Engineer: The target is a Clostridia protein containing the N-terminal domain of the ATP synthase F1 delta/epsilon subunit. The binder is a nanobody, and numbering is sequential along each chain.

Target: MKSFRLLVVTPEGVKYDGEAVQLSVRASGGSMSVEANHIPLITALESGKCRIYKDEGNFTEAECSGGLLSVGKDQVRVLCSFFTFK

Starting binder: QVQLVESGGGLVQPGGSLRLSCAASGFTFSDSWMTWVRQAPGKGPEWIAVIRRSGREIRTDSTKGRFTISRDNAKNTLYLQMTSLKPEDTALYYCAKLRYDEDSFEIQYRGPGTQVTVSS

Predicted structure:
Amino acid sequence: MKSFRLLVVTPEGVKYDGEAVQLSVRASGGSMSVEANHIPLITALESGKCRIYKDEGNFTEAECSGGLLSVGKDQVRVLCSFFTFK
Amino acid sequence: QVQLVESGGGLVQPGGSLRLSCAASGFTFSDSWMTWVRQAPGKGPEWIAVIRRSGREIRTDSTKGRFTISRDNAKNTLYLQMTSLKPEDTALYYCAKLRYDEDSFEIQYRGPGTQVTVSS
């Protein structure tokens, strides 16, 4: 699977900076997944669970506050107020 | 020297409105992404809204659409229009300049904040 850089930040600093093959989040229109080569997008996030996939069968789950998702060409960025790994 | 100076805070009754201002200097304001962050007593900081250099805003779900971020590039000023204020909106509000480039997405500079207190 192709990877992308995922950057998760809070007002206090960086909570995650690494490669991922998929990010699952709660957006304002419902749950969504982001993979490599996703079209550019900036949207609001709702509070909820977030899953960071490092490969097909491997993910880390976190609780993410509401915030912002920014999908760029080679990277995905999340701004949230808190981000707590489970 | 980068400076961000907030104003417009104060004591307001529930249901009231306030407009916060943030005067910016020491950088090219019109090229920057800007944000408002608040921190209530005993809580961590919370994103309120982000505004891109284009002027298009993105709000977080924390305010449920009651707060509007805006900018006036001719005056190098960022605004937060707050309406339908509630006691849980009581916090120190700061503006911040975001660095948004291929390598980062982070608060680069922030001001000292202005206190908003919502109480009857």

What is the site like?

Analyst: It consists mostly of strands, with hydrophobic target residues I42, L68 and L79, charged R77, and P11 in an adjoining loop. All structures and outcomes here are computed predictions, unchecked by experiment.

Engineer: The reference is the best design so far, initially the starting binder. Is F to K at position 105, in CDR3, bad news for binding?

Analyst: Yes, predicted binding suffers. Binder F105 rests against target L68, R77 and L79, while the lysine mutant cannot be placed reliably. A positive charge probably suits neither the leucines nor the arginine.

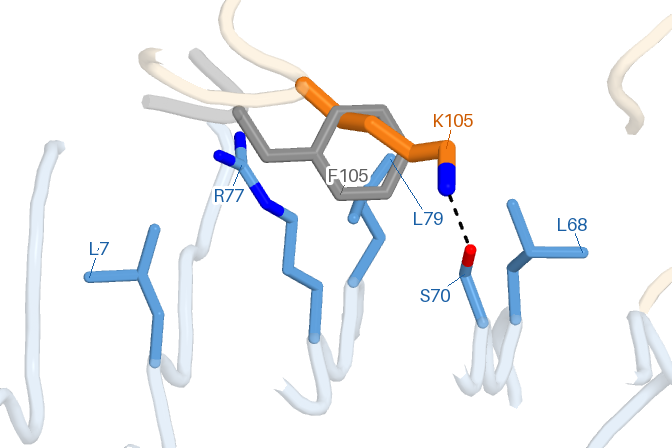
F to K at position 105 is shown near target L68, R77 and L79, with the old side chain gray, the new orange and target residues blue. The close-ups each come from a single predicted structure, whose polar contacts are dashed; the text counts only contacts that most of the models share.

Engineer: Report the expected outcome of R to L at position 52, in CDR2.

Analyst: Likely much improved, so this mutant becomes the reference. Arginine only grazes target I42, whereas leucine packs against it, plausibly a better hydrophobic match. Binder R56 also gains a hydrogen bond to the backbone of target I42, and binder D61 gains one to target S47.

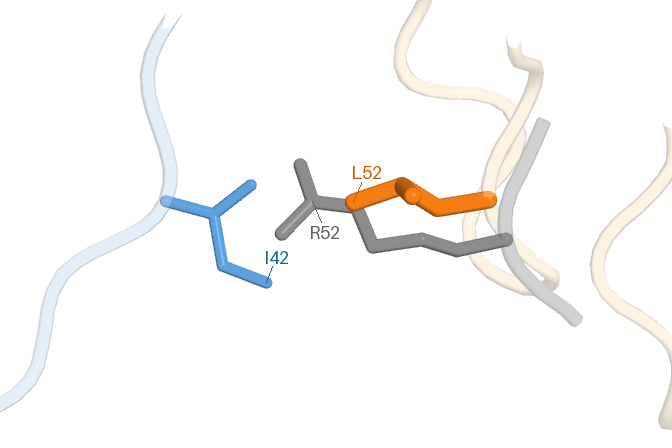
R to L at position 52 is shown with target I42.

Engineer: Does Y to Q at position 100, with F to L at position 105, lose or gain affinity?

Analyst: It gains predicted affinity, and both CDR3 substitutions join the reference. Binder Y100 hydrogen-bonds to target S70 and R77, while glutamine only brushes R77. Binder L105 keeps the ring's contacts with target R77 and L79 but drops V9 and L68, and binder E106 gains target V14. This mutant alone cannot credit either substitution.

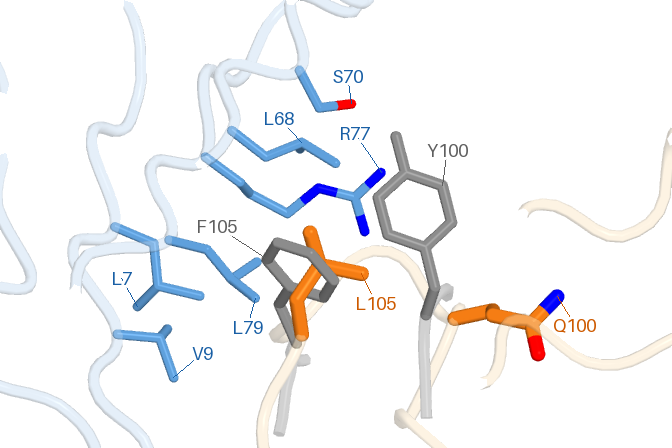
Y to Q at position 100 and F to L at position 105 appear with target S70, R77 and L79.

Engineer: Is L to Y at position 52 bad news?

Analyst: Yes, modelled binding suffers badly. Tyrosine still meets target I42, but binder W47 loses its packing against target S81. The larger ring may shift how the binder sits.

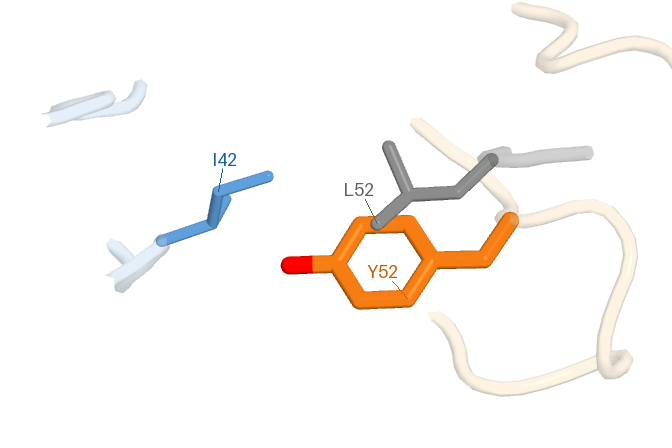
L to Y at position 52 is shown beside target I42.

Engineer: Give the expected outcome of S to L at position 104, in CDR3.

Analyst: Likely impaired relative to the reference. Serine skims target L7 and R77. Leucine settles against L7, but binder T60 loses target G67, so the new contact may cost fit elsewhere.

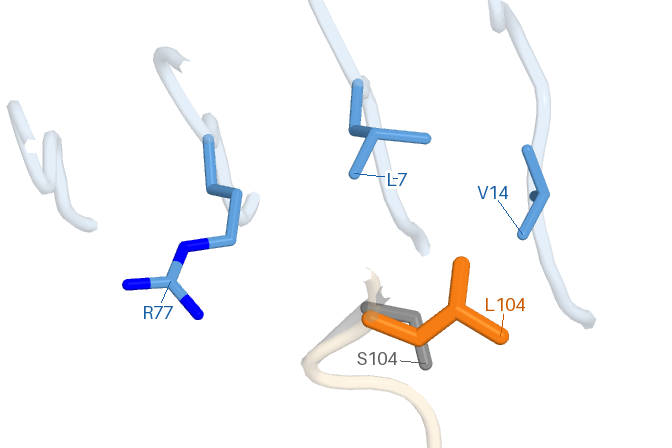
S to L at position 104 appears with target L7, V14 and R77.

Engineer: Does L to D at position 52 lose or gain affinity?

Analyst: It loses a great deal of predicted affinity. Aspartate gives up target I42, presumably because a charge suits that hydrophobic spot poorly. Binder I58 picks up I42, but binder W33, W47 and V50 each lose a contact, and binder D61 nears the like charge of target E46.

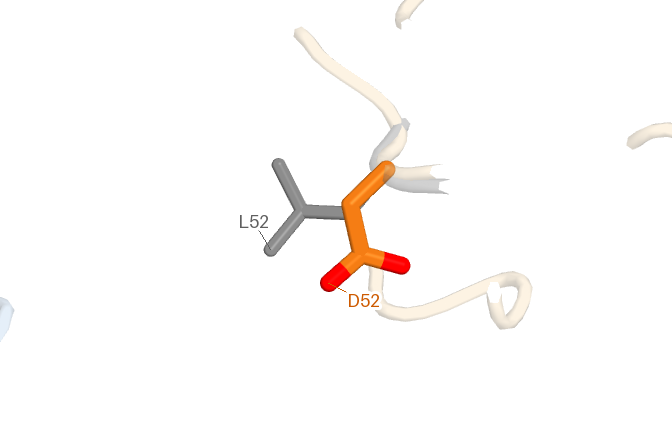
L to D at position 52 is shown with the old binder laid onto the new pose.

Engineer: Is D to G at position 101, with E to R at position 102, bad news?

Analyst: Yes, predicted binding drops. In CDR3, glycine keeps the backbone hydrogen bond to target R77. Arginine forms a salt bridge with target D74, where glutamate only grazes target R5, Q75 and R77. These contacts don't explain the loss.

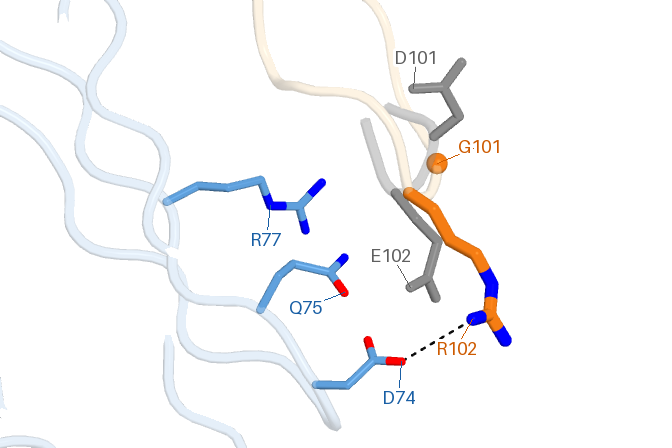
D to G at position 101 and E to R at position 102 appear with target D74, Q75 and R77.

Engineer: What is expected from R to K at position 56 with R to F at position 59, both in CDR2?

Analyst: Binding is likely much impaired. Lysine preserves the hydrogen bond to the backbone of target I42. Phenylalanine loses arginine's faint touch on target A44, and binder T60 leaves target G67. Either substitution could be responsible.

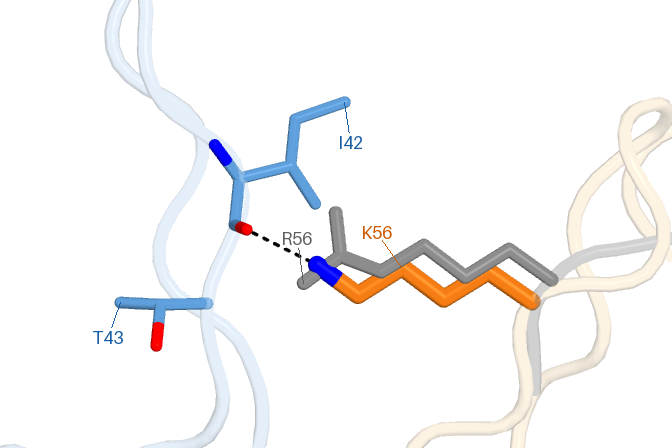
R to K at position 56 is shown with target I42 and T43.

Engineer: Does W to N at position 33, with I to Y at position 58, lose or gain affinity?

Analyst: Predicted affinity falls sharply. W33, in the binder's CDR1, covers target I42 and L68, while asparagine makes no lasting contact. In CDR2, tyrosine keeps target L68 and trades A44 for I42. Binder W47, R56 and D61 also lose contacts. Removing the tryptophan's hydrophobic surface may contribute.

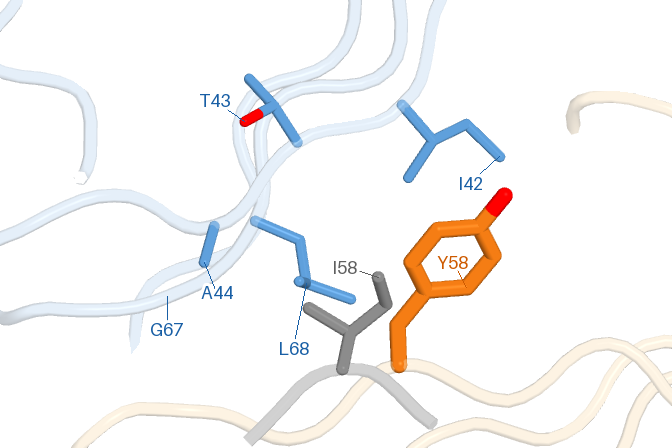
I to Y at position 58 appears with target I42, A44 and L68.

Engineer: Is L to F at position 105 bad news?

Analyst: Yes, computed binding suffers greatly. The ring adds target L68 and S70 to R77 and L79, but binder L52 loses target I42. With binder Q100 present, leucine is therefore preferred, perhaps because extra bulk here displaces CDR2.

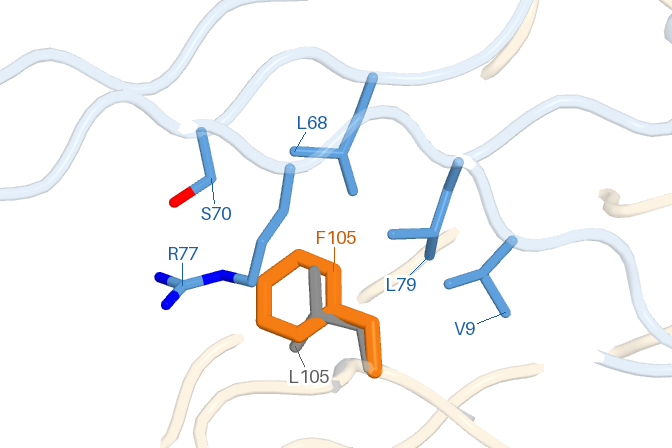
L to F at position 105 is shown with target L68, S70, R77 and L79.

Engineer: Report the expected outcome of R to P at position 59 with L to K at position 105.

Analyst: Likely impaired. Proline, like arginine, hardly reaches the target. Lysine loses leucine's hold on target R77 and L79. Binder E106 moves from target V14 to those two, and binder R99's backbone bonds to R77. The loss echoes the earlier lysine, though proline may share the blame.

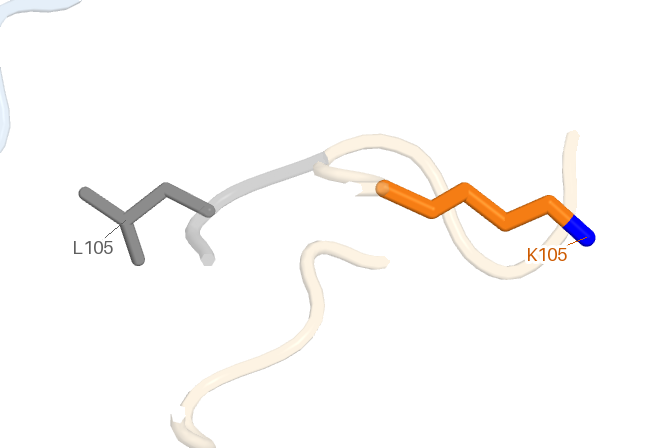
L to K at position 105 is shown with the old binder laid onto the new pose.

Engineer: Does E to P at position 106, in CDR3, lose or gain affinity?

Analyst: It is predicted to lose heavily. Glutamate lies against target V9 and V14, and proline keeps only V9. Its rigid backbone may also distort the loop.

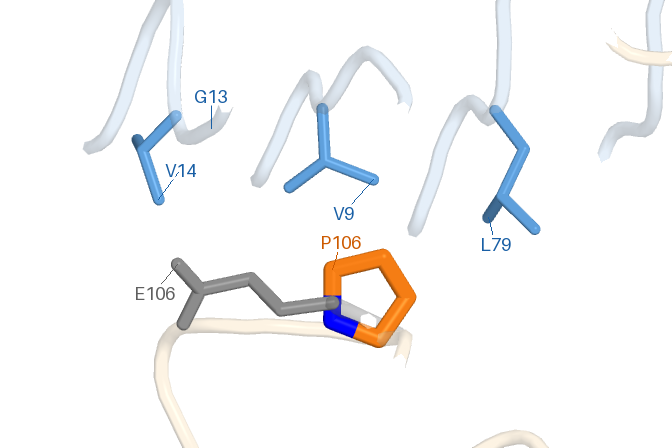
E to P at position 106 appears with target V9 and V14.

Engineer: Is Q to W at position 100 bad news?

Analyst: Yes, predicted binding is far weaker. Glutamine only brushes target R77. Tryptophan presses against target S70 and R77, and binder I58 and E102 gain contacts. However, binder L52 loses target I42 and binder E106 loses target V14, which suggests a less favorable seating.

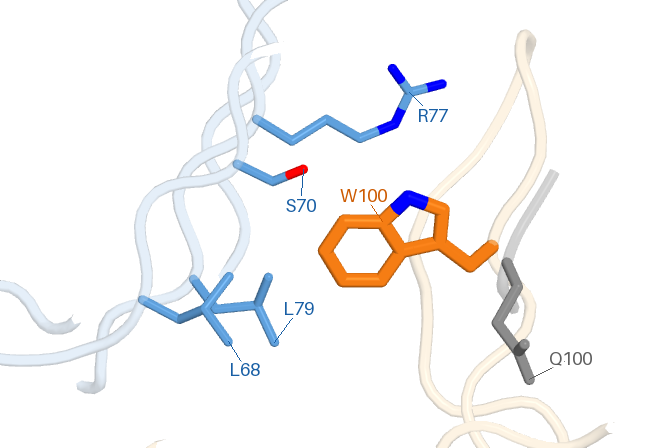
Q to W at position 100 is shown with target S70 and R77.

Engineer: What is expected from W to M at position 33?

Analyst: Binding is likely impaired. Methionine holds neither target I42 nor L68, although binder E102 gains a backbone hydrogen bond to target R77. Spanning those two hydrophobic residues seems to take a broad ring.

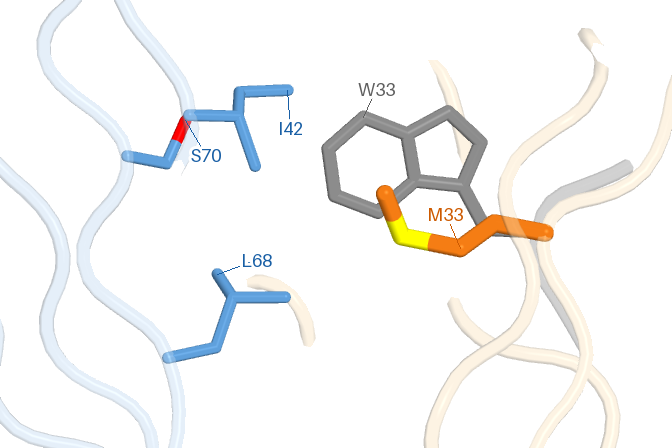
W to M at position 33 appears with target I42 and L68.

Engineer: Does L to F at position 98, in CDR3, lose or gain affinity?

Analyst: It loses a lot of modelled affinity. Phenylalanine packs against target L79, which leucine scarcely reaches, so the contacts leave this unexplained.

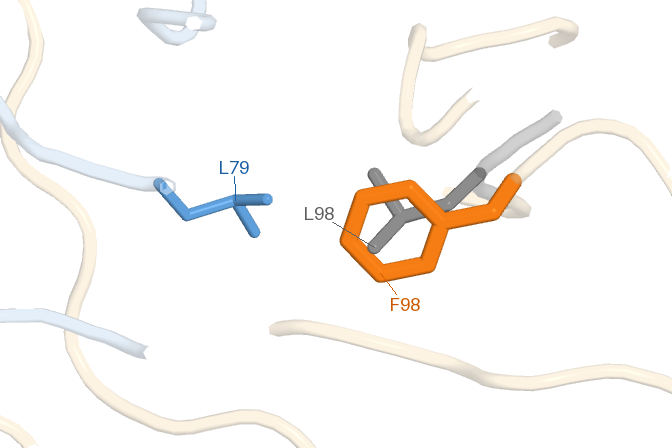
L to F at position 98 is shown beside target L79.

Engineer: Is D to T at position 103, with L to A at position 105, bad news?

Analyst: Yes, predicted binding suffers severely. Binder position 103 only skims the target with either residue. Alanine keeps target L79 but loses R77, so it may be too short, though its effect isn't isolated.

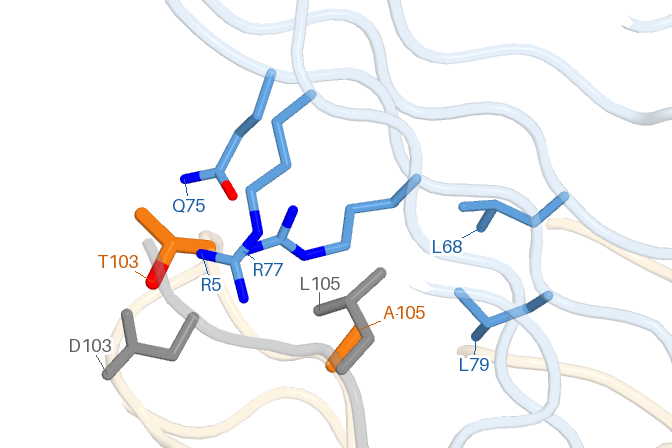
D to T at position 103 and L to A at position 105 appear with target R5, Q75, R77 and L79.

Engineer: Which design is best overall?

Analyst: The one carrying R to L at position 52, Y to Q at position 100 and F to L at position 105. It is predicted to bind far better than the start, with a confidently modelled interface.

Its sequence: QVQLVESGGGLVQPGGSLRLSCAASGFTFSDSWMTWVRQAPGKGPEWIAVILRSGREIRTDSTKGRFTISRDNAKNTLYLQMTSLKPEDTALYYCAKLRQDEDSLEIQYRGPGTQVTVSS

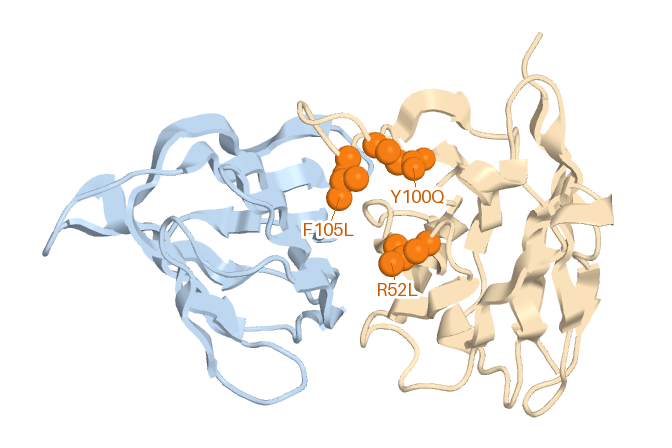
The final complex shows the target pale blue, the binder pale orange and the side chains changed from the start as orange spheres.

Engineer: What does this target want from a binder?

Analyst: The predictions favor hydrophobic side chains of matched size: binder L52 on target I42, binder W33 across target I42 and L68, and binder L105 against target R77 and L79. They also favor keeping binder E106 against target V9 and V14. Binder R56 and D61 supply hydrogen bonds, while framework V37, P45 and W47 surround target P11, though no mutant tests those three.

They disfavor charge or aromatic bulk at binder positions 52 and 105, smaller residues at 33, and proline at 106. Added packing from binder F98, W100 or L104 also lowers predicted binding, so a new contact has to be judged by the fit of the whole interface.